Student: Which surface does the binder cover? The target is the heat shock protein Hsp20 from Thermoplasmatales, possibly just one domain of it, and the binder is a nanobody.

Target sequence: MYRPLKFYSNEFIKNINDRAQEIISFLYPPMTMYQENGYIYIDLDMPGFKKDNISVTLEKSYVVINASREINKGGTVFENQRPSKVFKRIQLPGEPDKNADVSAKYEDGVLHLSIPAKDVKSIKVE

Starting nanobody: QVQLVESGGGLVQAGGSLRLSCAASGSISGFIRMGWYRQAPGKQRELVAAIATLNVTYYADSVKGRFTISRDNAKNTVYLQMNSLKPGDTAVYYCNLRLKRGDSVYSYWGQGTQVTVSS

Co-folded model of the target and the binder:
Amino acid sequence: MYRPLKFYSNEFIKNINDRAQEIISFLYPPMTMYQENGYIYIDLDMPGFKKDNISVTLEKSYVVINASREINKGGTVFENQRPSKVFKRIQLPGEPDKNADVSAKYEDGVLHLSIPAKDVKSIKVE
Amino acid sequence: QVQLVESGGGLVQAGGSLRLSCAASGSISGFIRMGWYRQAPGKQRELVAAIATLNVTYYADSVKGRFTISRDNAKNTVYLQMNSLKPGDTAVYYCNLRLKRGDSVYSYWGQGTQVTVSS
Repeated sequence: MYRPLKFYSNEFIKNINDRAQEIISFLYPPMTMYQENGYIYIDLDMPGFKKDNISVTLEKSYVVINASREINKGGTVFENQRPSKVFKRIQLPGEPDKNADVSAKYEDGVLHLSIPAKDVKSIKVE
Repeated sequence: QVQLVESGGGLVQAGGSLRLSCAASGSISGFIRMGWYRQAPGKQRELVAAIATLNVTYYADSVKGRFTISRDNAKNTVYLQMNSLKPGDTAVYYCNLRLKRGDSVYSYWGQGTQVTVSS
């Protein structure tokens, strides 16, 4: 009689799944951050969220992104790898310029942030 | 043409709470952000809290954790919930709305509402 080596305890399987969720939460959403002409730009791949369920808080040195959704299915779910929540704290490379306007848009599942910052360029001109 | 109507100011004891509201009338096409500034006697007007597109929020360091800005998009209204008020929060609070028309940014201001925090 053959028994596969893959019969593991429920606690062991739960620990592997918890680690995978931690890794996904750490790496998700993928982003690009860059600076150009006095702005910090951040693009985040966040498909499947509604605009009203995305919250962005600008702090002195970082930005916090929160979002939530429900992964609704009308039947038996056999597997789900899609996160229902986003929490990401992004350290900014420069202090935001509170006298200029921050903007955000969400298009094609991408969150676009434009954050004016005090540009190091003005120091070089002096 | 846009008008801003502020309400919710008043006198409160230190540690107390107030909720300011600001309703925008007219077209807010080109919306950038809406928020609150304050000016104490002898001081420059300072940004307190703002809410922009997609509910991007900003708070001054002096109010972080105590004040919360929120927006009701259906009513074009922003709220400032002010908790754990300190005498240093005493000021006239002004609602501000910023709109983009082409390449120009336009600012609209309310009349101001007095907030007084007594010891």

Tutor: The site is a patch of beta strands and adjoining loops, although the starting nanobody has no reliable placement on it. Every structure and outcome here is a computational prediction, and none comes from an assay. Numbering runs sequentially along each chain, without an antibody scheme.

Student: Begin with the binder's Thr57 to Phe, in CDR2, where there are no dependable contacts to go on. Is the effect on affinity enhancing, neutral or detrimental?

Tutor: Neutral, by prediction. The mutant has no settled placement either, so the starting design remains the current lead.

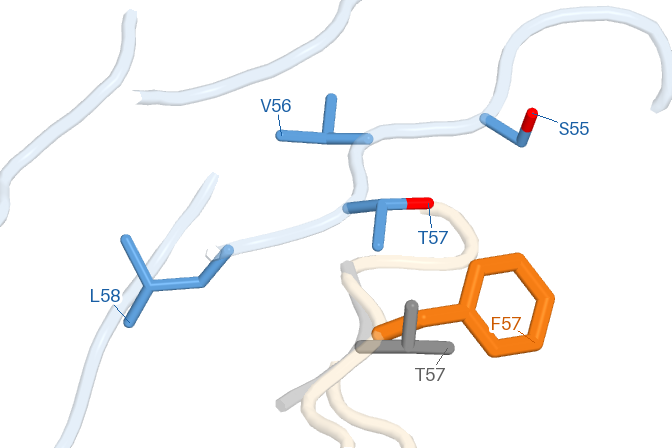
The binder's Thr57 to Phe near target Ser55, Val56, Thr57 and Leu58, with the old side chain gray, the new one orange and target residues blue. Dashes in these pictures mark polar contacts in a single prediction; the text goes by what most predictions agree on, which may be fewer bonds.

Student: If the binder carried Thr53 to Trp and Thr57 to Asn in CDR2, plus Arg98 to Val in CDR3, would binding get stronger? None has known partners yet.

Tutor: No, it is predicted to weaken. With both placements uncertain, contacts cannot say why.

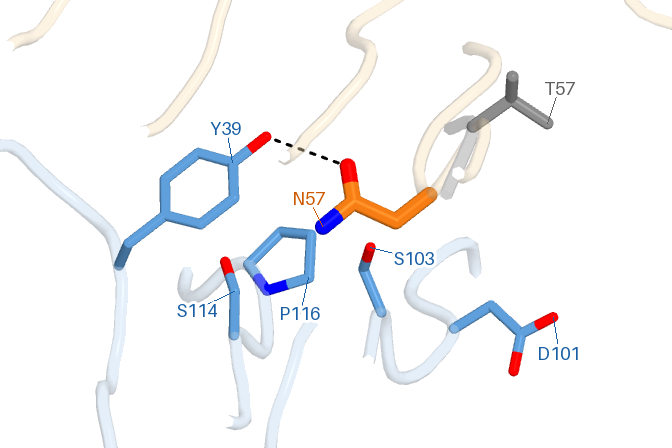
Thr57 to Asn near target Asp101, Ser103 and Ser114, with the old binder laid onto the new pose.

Student: What's the binder's Val56 to Pro likely to do? That CDR2 valine also lacks established contacts.

Tutor: Likely diminish binding. Proline restricts the backbone and removes an amide hydrogen, which might matter, but there is no trustworthy pose to check.

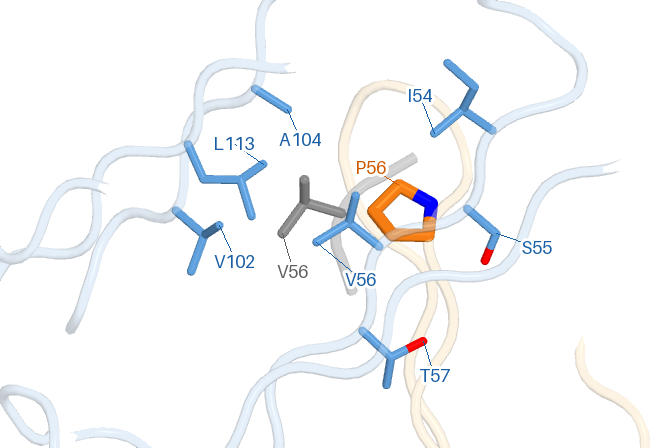
Val56 to Pro near target Ile54, Val56, Val102 and Ala104.

Student: Are Leu54 to Val and Tyr58 to Ser, both in CDR2 and without known partners, expected to increase affinity?

Tutor: Yes, an increase is expected, and this mutant becomes the current lead. A credible pose appears, with Val54 against the target's Ile54, Ala104, Lys105 and Leu111, and Ser58 against its Leu58. Smaller side chains may let CDR2 settle closer, though neither change can be credited alone.

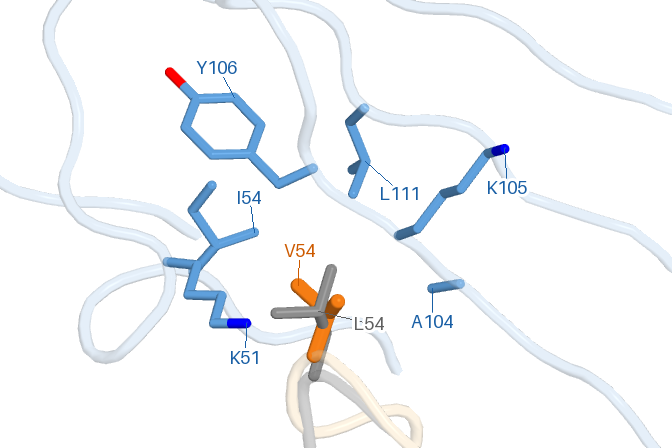
Leu54 to Val among target Ile54, Ala104, Lys105 and Leu111.

Student: Next are Val56 to Met, Ser58 to Val and, in CDR3, Ser104 to Thr. Binder Val56 touches target Val56 and Val102, Ser58 touches target Leu58, and Ser104 has no steady partner. How would you classify the effect?

Tutor: Enhancing, in the prediction, and all three are carried forward. Met56 additionally reaches the target's Ser103, Ala104 and Ile115, Val58 adds its Lys98, and Thr104 still has no steady partner. The binder's Lys64 gains a salt bridge with target Glu59, while its Arg33 and Tyr37 lose hydrogen bonds to target Asn99. Fuller nonpolar packing plausibly outweighs those losses.

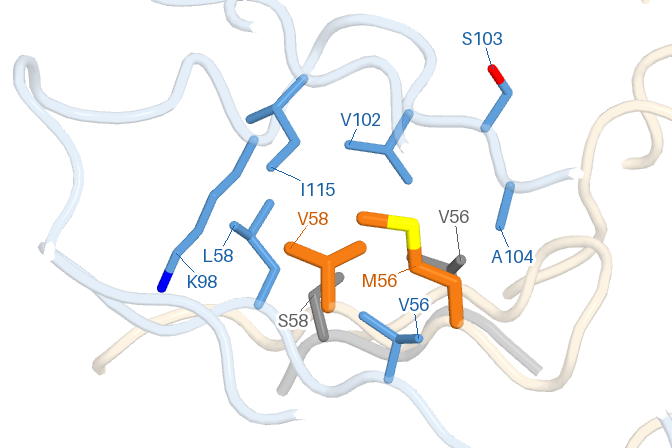
Val56 to Met and Ser58 to Val beside target Val56, Leu58, Lys98, Val102 and Ile115.

Student: The binder's Ile32, in CDR1, rests on target Asp101, and its Thr53 hydrogen-bonds to the backbone of target Ala104. With Ile32 to Val and Thr53 to Ser, would binding get stronger?

Tutor: No, it is predicted to weaken sharply, and the pose becomes unreliable. Each change removes only a methyl group. Perhaps those groups support packing or orient the hydroxyl at 53, but their effects cannot be separated.

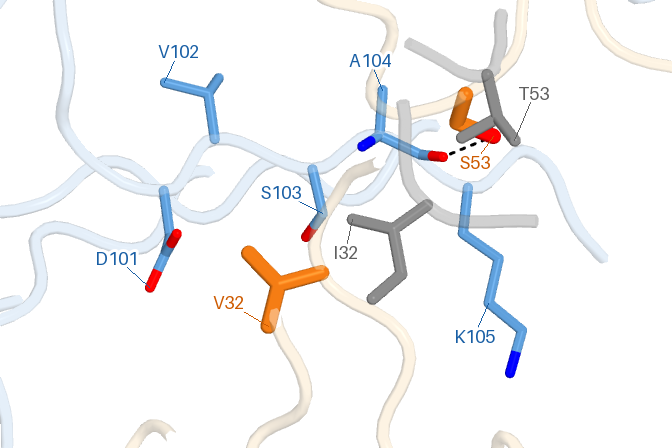
Thr53 to Ser and Ile32 to Val near target Asp101, Ser103 and Ala104.

Student: What are Ile32 to Phe and Arg33 to Gly likely to do? Beside Ile32's contact with target Asp101, Arg33 makes a salt bridge to that aspartate and a hydrogen bond to the backbone of target Ala100.

Tutor: Likely diminish binding greatly, with no dependable placement left. Glycine cannot supply either of arginine's interactions, and the phenylalanine might also crowd the target's loop.

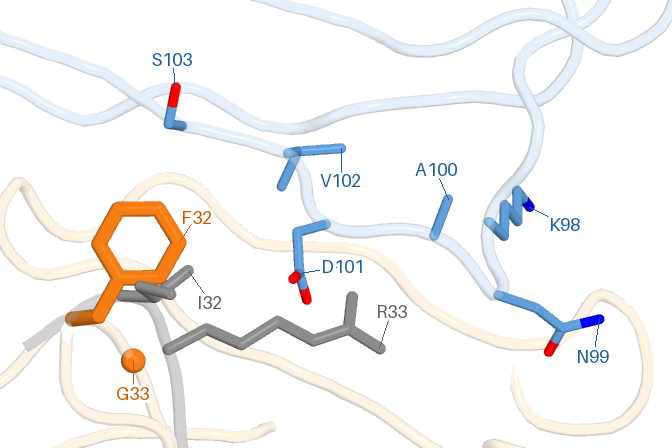
Arg33 to Gly and Ile32 to Phe near target Ala100 and Asp101, with the mutant laid onto the earlier design's pose.

Student: Binder Met56 lies against target Val56, Val102, Ser103, Ala104 and Ile115, and Val58 against target Leu58 and Lys98. Are Met56 to Val and Val58 to Tyr expected to increase affinity?

Tutor: No; a decrease is expected. The valine reaches only the target's Val56 and Val102, and the tyrosine just grazes its Leu58. The binder's Leu47 and Tyr59 also lose hold of target Lys98. Thinner packing at both positions is a plausible cause.

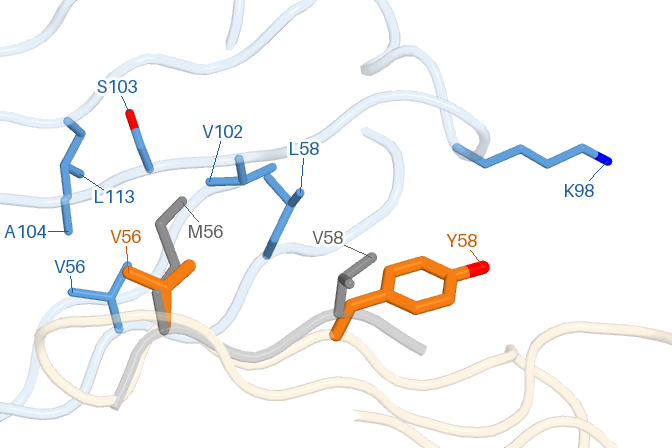
Met56 to Val and Val58 to Tyr near target Val56, Leu58, Lys98 and Val102.

Student: How would you classify Thr53 to Leu alone, at the residue that hydrogen-bonds to the target's Ala104 backbone?

Tutor: Detrimental, as modelled. Leucine hardly meets Ala104, and the binder's Asn55 loses its hydrogen bond to the backbone of target Asp52. With no hydroxyl at 53, this part of CDR2 probably sits less securely.

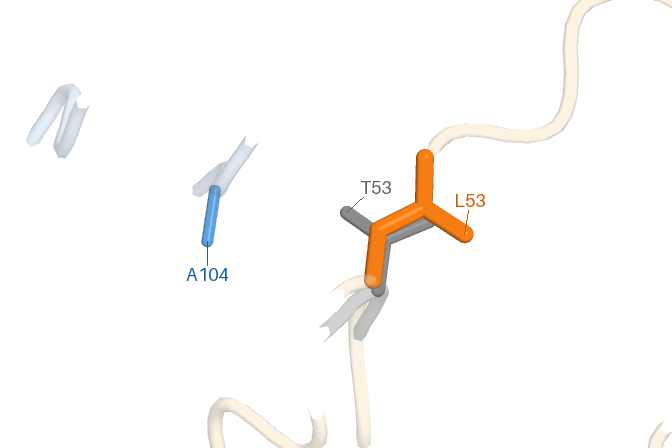
Thr53 to Leu beside target Ala104.

Student: Suppose the binder carried Arg33 to Asp, Val58 to Leu and Tyr59 to Phe. Arg33 holds target Ala100 and Asp101, Val58 touches target Leu58 and Lys98, and Tyr59 makes a backbone hydrogen bond to that lysine. Would binding get stronger?

Tutor: No, the prediction is far weaker binding and no credible pose. An aspartate facing target Asp101 would turn attraction into repulsion, though the other changes may contribute.

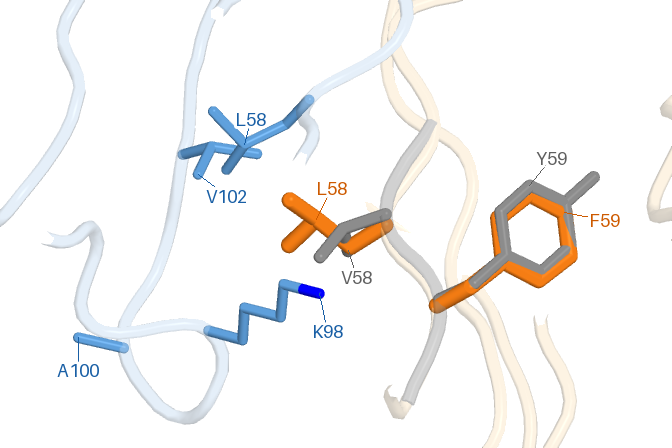
Val58 to Leu and Tyr59 to Phe near target Leu58 and Lys98, with the mutant laid onto the earlier design's pose.

Student: Binder Val54 nestles among target Ile54, Ala104, Lys105 and Leu111, while binder Thr57 pairs backbone to backbone with target Val56 and Leu58. What are Val54 to Leu and Thr57 to Trp likely to do?

Tutor: Likely diminish binding a great deal; the placement becomes uncertain. Leucine may be too long for that niche, consistent with the unsettled earlier designs that carry it. Tryptophan could also disturb the pairing, since it replaces a beta-branched residue well suited to strands.

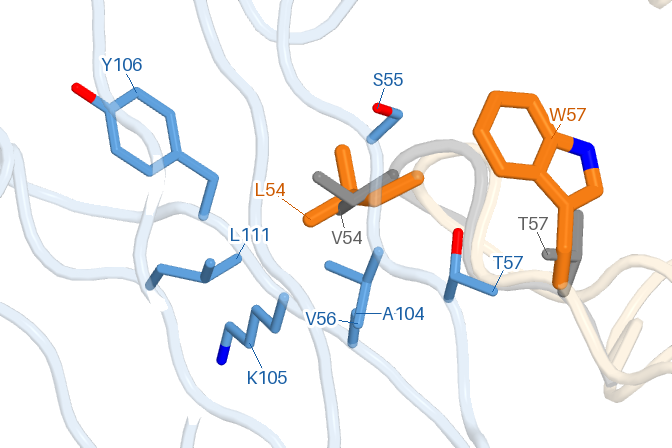
Val54 to Leu and Thr57 to Trp near target Val56, Thr57, Ala104 and Leu111.

Student: Is Val58 to Tyr by itself expected to increase affinity? The valine sits against the target's Leu58 and Lys98.

Tutor: No; a decrease is expected. Tyrosine keeps both partners and adds target Val102, so the contacts don't explain the loss. The ring may simply fit less comfortably.

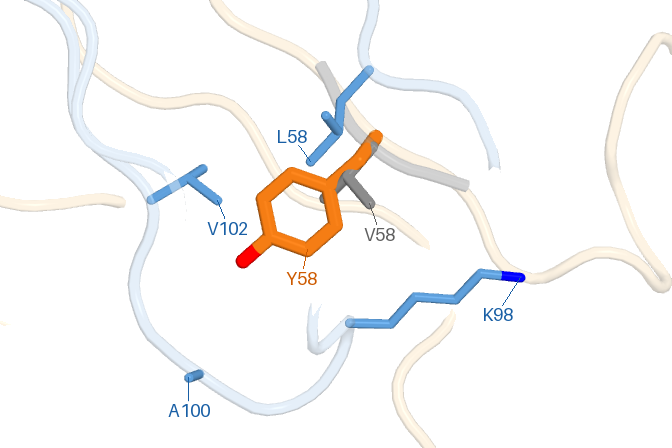
Val58 to Tyr beside target Leu58, Lys98 and Val102.

Student: Classify Arg33 to Leu with Ala52 to Val. The arginine bonds to target Ala100 and Asp101, and the CDR2 alanine only brushes target Val102.

Tutor: Strongly detrimental in the prediction, without a settled pose. Leucine offers no charge for Asp101, which is a likely factor, although extra bulk at 52 could matter too.

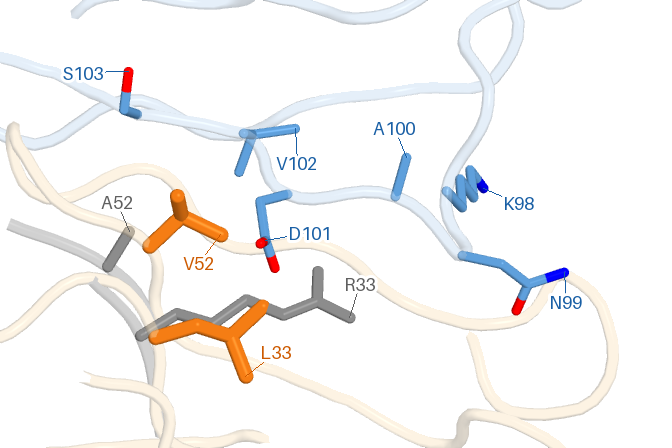
Arg33 to Leu and Ala52 to Val near target Ala100, Asp101 and Val102, with the mutant laid onto the earlier design's pose.

Student: Like Arg33, the binder's Arg98 forms a salt bridge with target Asp101, and it also presses against it. With Arg33 to Thr and Arg98 to Lys, would binding get stronger?

Tutor: No, it is expected to weaken greatly, and the pose is no longer dependable. Threonine is short and uncharged, while lysine keeps the charge but lacks arginine's broad hydrogen-bonding tip. Together they probably hold Asp101 poorly.

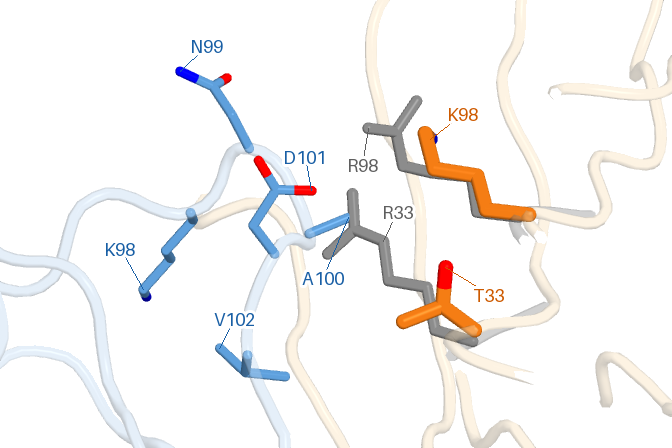
Arg33 to Thr and Arg98 to Lys near target Ala100 and Asp101.

Student: What are Met56 to Ile and Tyr59 to Ile likely to do? Met56 spans the patch from target Val56 to Ile115, and Tyr59 has its backbone bond to target Lys98.

Tutor: Likely diminish binding severely, leaving no reliable placement. Isoleucine branches near the backbone and may not reach as far as methionine, but losing the ring at 59 could equally be responsible.

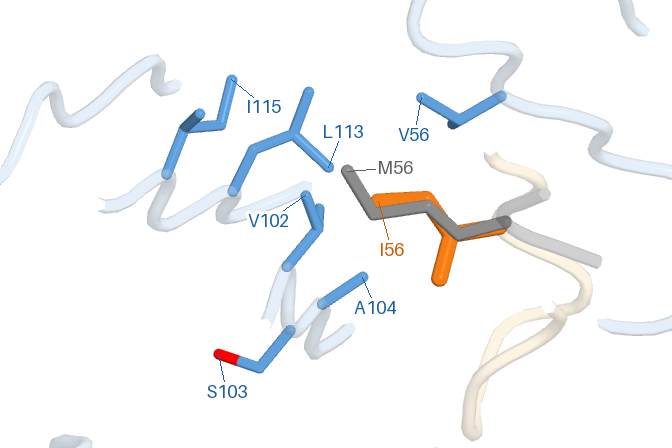
Met56 to Ile near target Val56, Val102, Ala104 and Ile115.

Student: Is Met56 to Phe expected to increase affinity? The methionine again contacts target Val56, Val102, Ser103, Ala104 and Ile115.

Tutor: Yes, a large increase is expected, making this mutant the current lead. Phenylalanine keeps those partners and adds the target's Leu58, Val63 and Leu113. Its broad, rigid ring appears to fill the hydrophobic groove between the strands more completely.

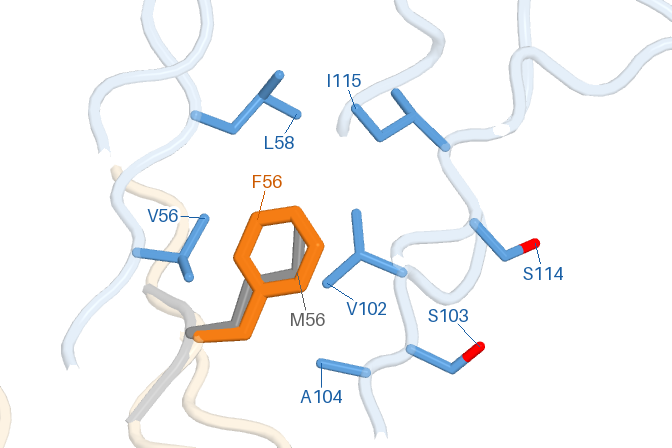
Met56 to Phe among target Val56, Leu58, Val102, Ala104 and Ile115.

Student: And is the binder's Arg98 to Leu enhancing, neutral or detrimental? The arginine leans on target Asp101 and forms a salt bridge with it.

Tutor: Strongly detrimental, as computed. Leucine scarcely reaches Asp101 and cannot pair with its charge. Since this change comes alone, it suggests that Arg33 cannot make up for the missing bridge.

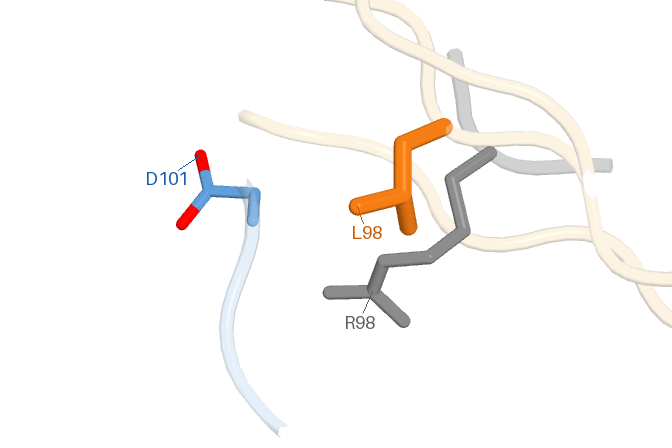
Arg98 to Leu beside target Asp101.

Student: Which design is best overall, then?

Tutor: The one carrying Leu54 to Val, Val56 to Phe, Tyr58 to Val and Ser104 to Thr relative to the start. It is predicted to bind far better than the starting design, though its modelled interface is only moderately certain.

Final sequence: QVQLVESGGGLVQAGGSLRLSCAASGSISGFIRMGWYRQAPGKQRELVAAIATVNFTVYADSVKGRFTISRDNAKNTVYLQMNSLKPGDTAVYYCNLRLKRGDTVYSYWGQGTQVTVSS

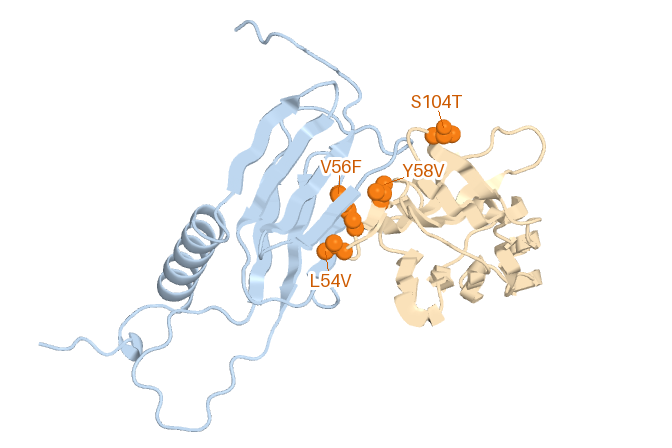
The whole final complex, with the target pale blue, the binder pale orange and side chains that differ from the start as orange spheres.

Student: What does this target want from a binder?

Tutor: The predictions favor a CDR2 that lies alongside a target strand, with the binder's Asn55 and Thr57 pairing backbone to backbone with target Val56, and Thr57 also with target Leu58. Binder position 56 does best with a large hydrophobic ring in the groove. Compact valines suit 54 and 58 on either side, and Thr53 offers a hydroxyl to the target's Ala104 backbone.

Around that core, they favor complementary charges: binder Arg33 and Arg98 at target Asp101, binder Asp61 at target Lys98, and binder Lys64 at target Glu59. The last two pairs are never varied, and Thr104 shows no benefit of its own.

The clearest things to avoid are leucine at binder positions 53 or 98 and tyrosine at 58, each unfavorable alone. Replacing Ile32, Arg33 or Tyr59, or restoring Leu54, also looks risky, though that evidence comes only from combined changes.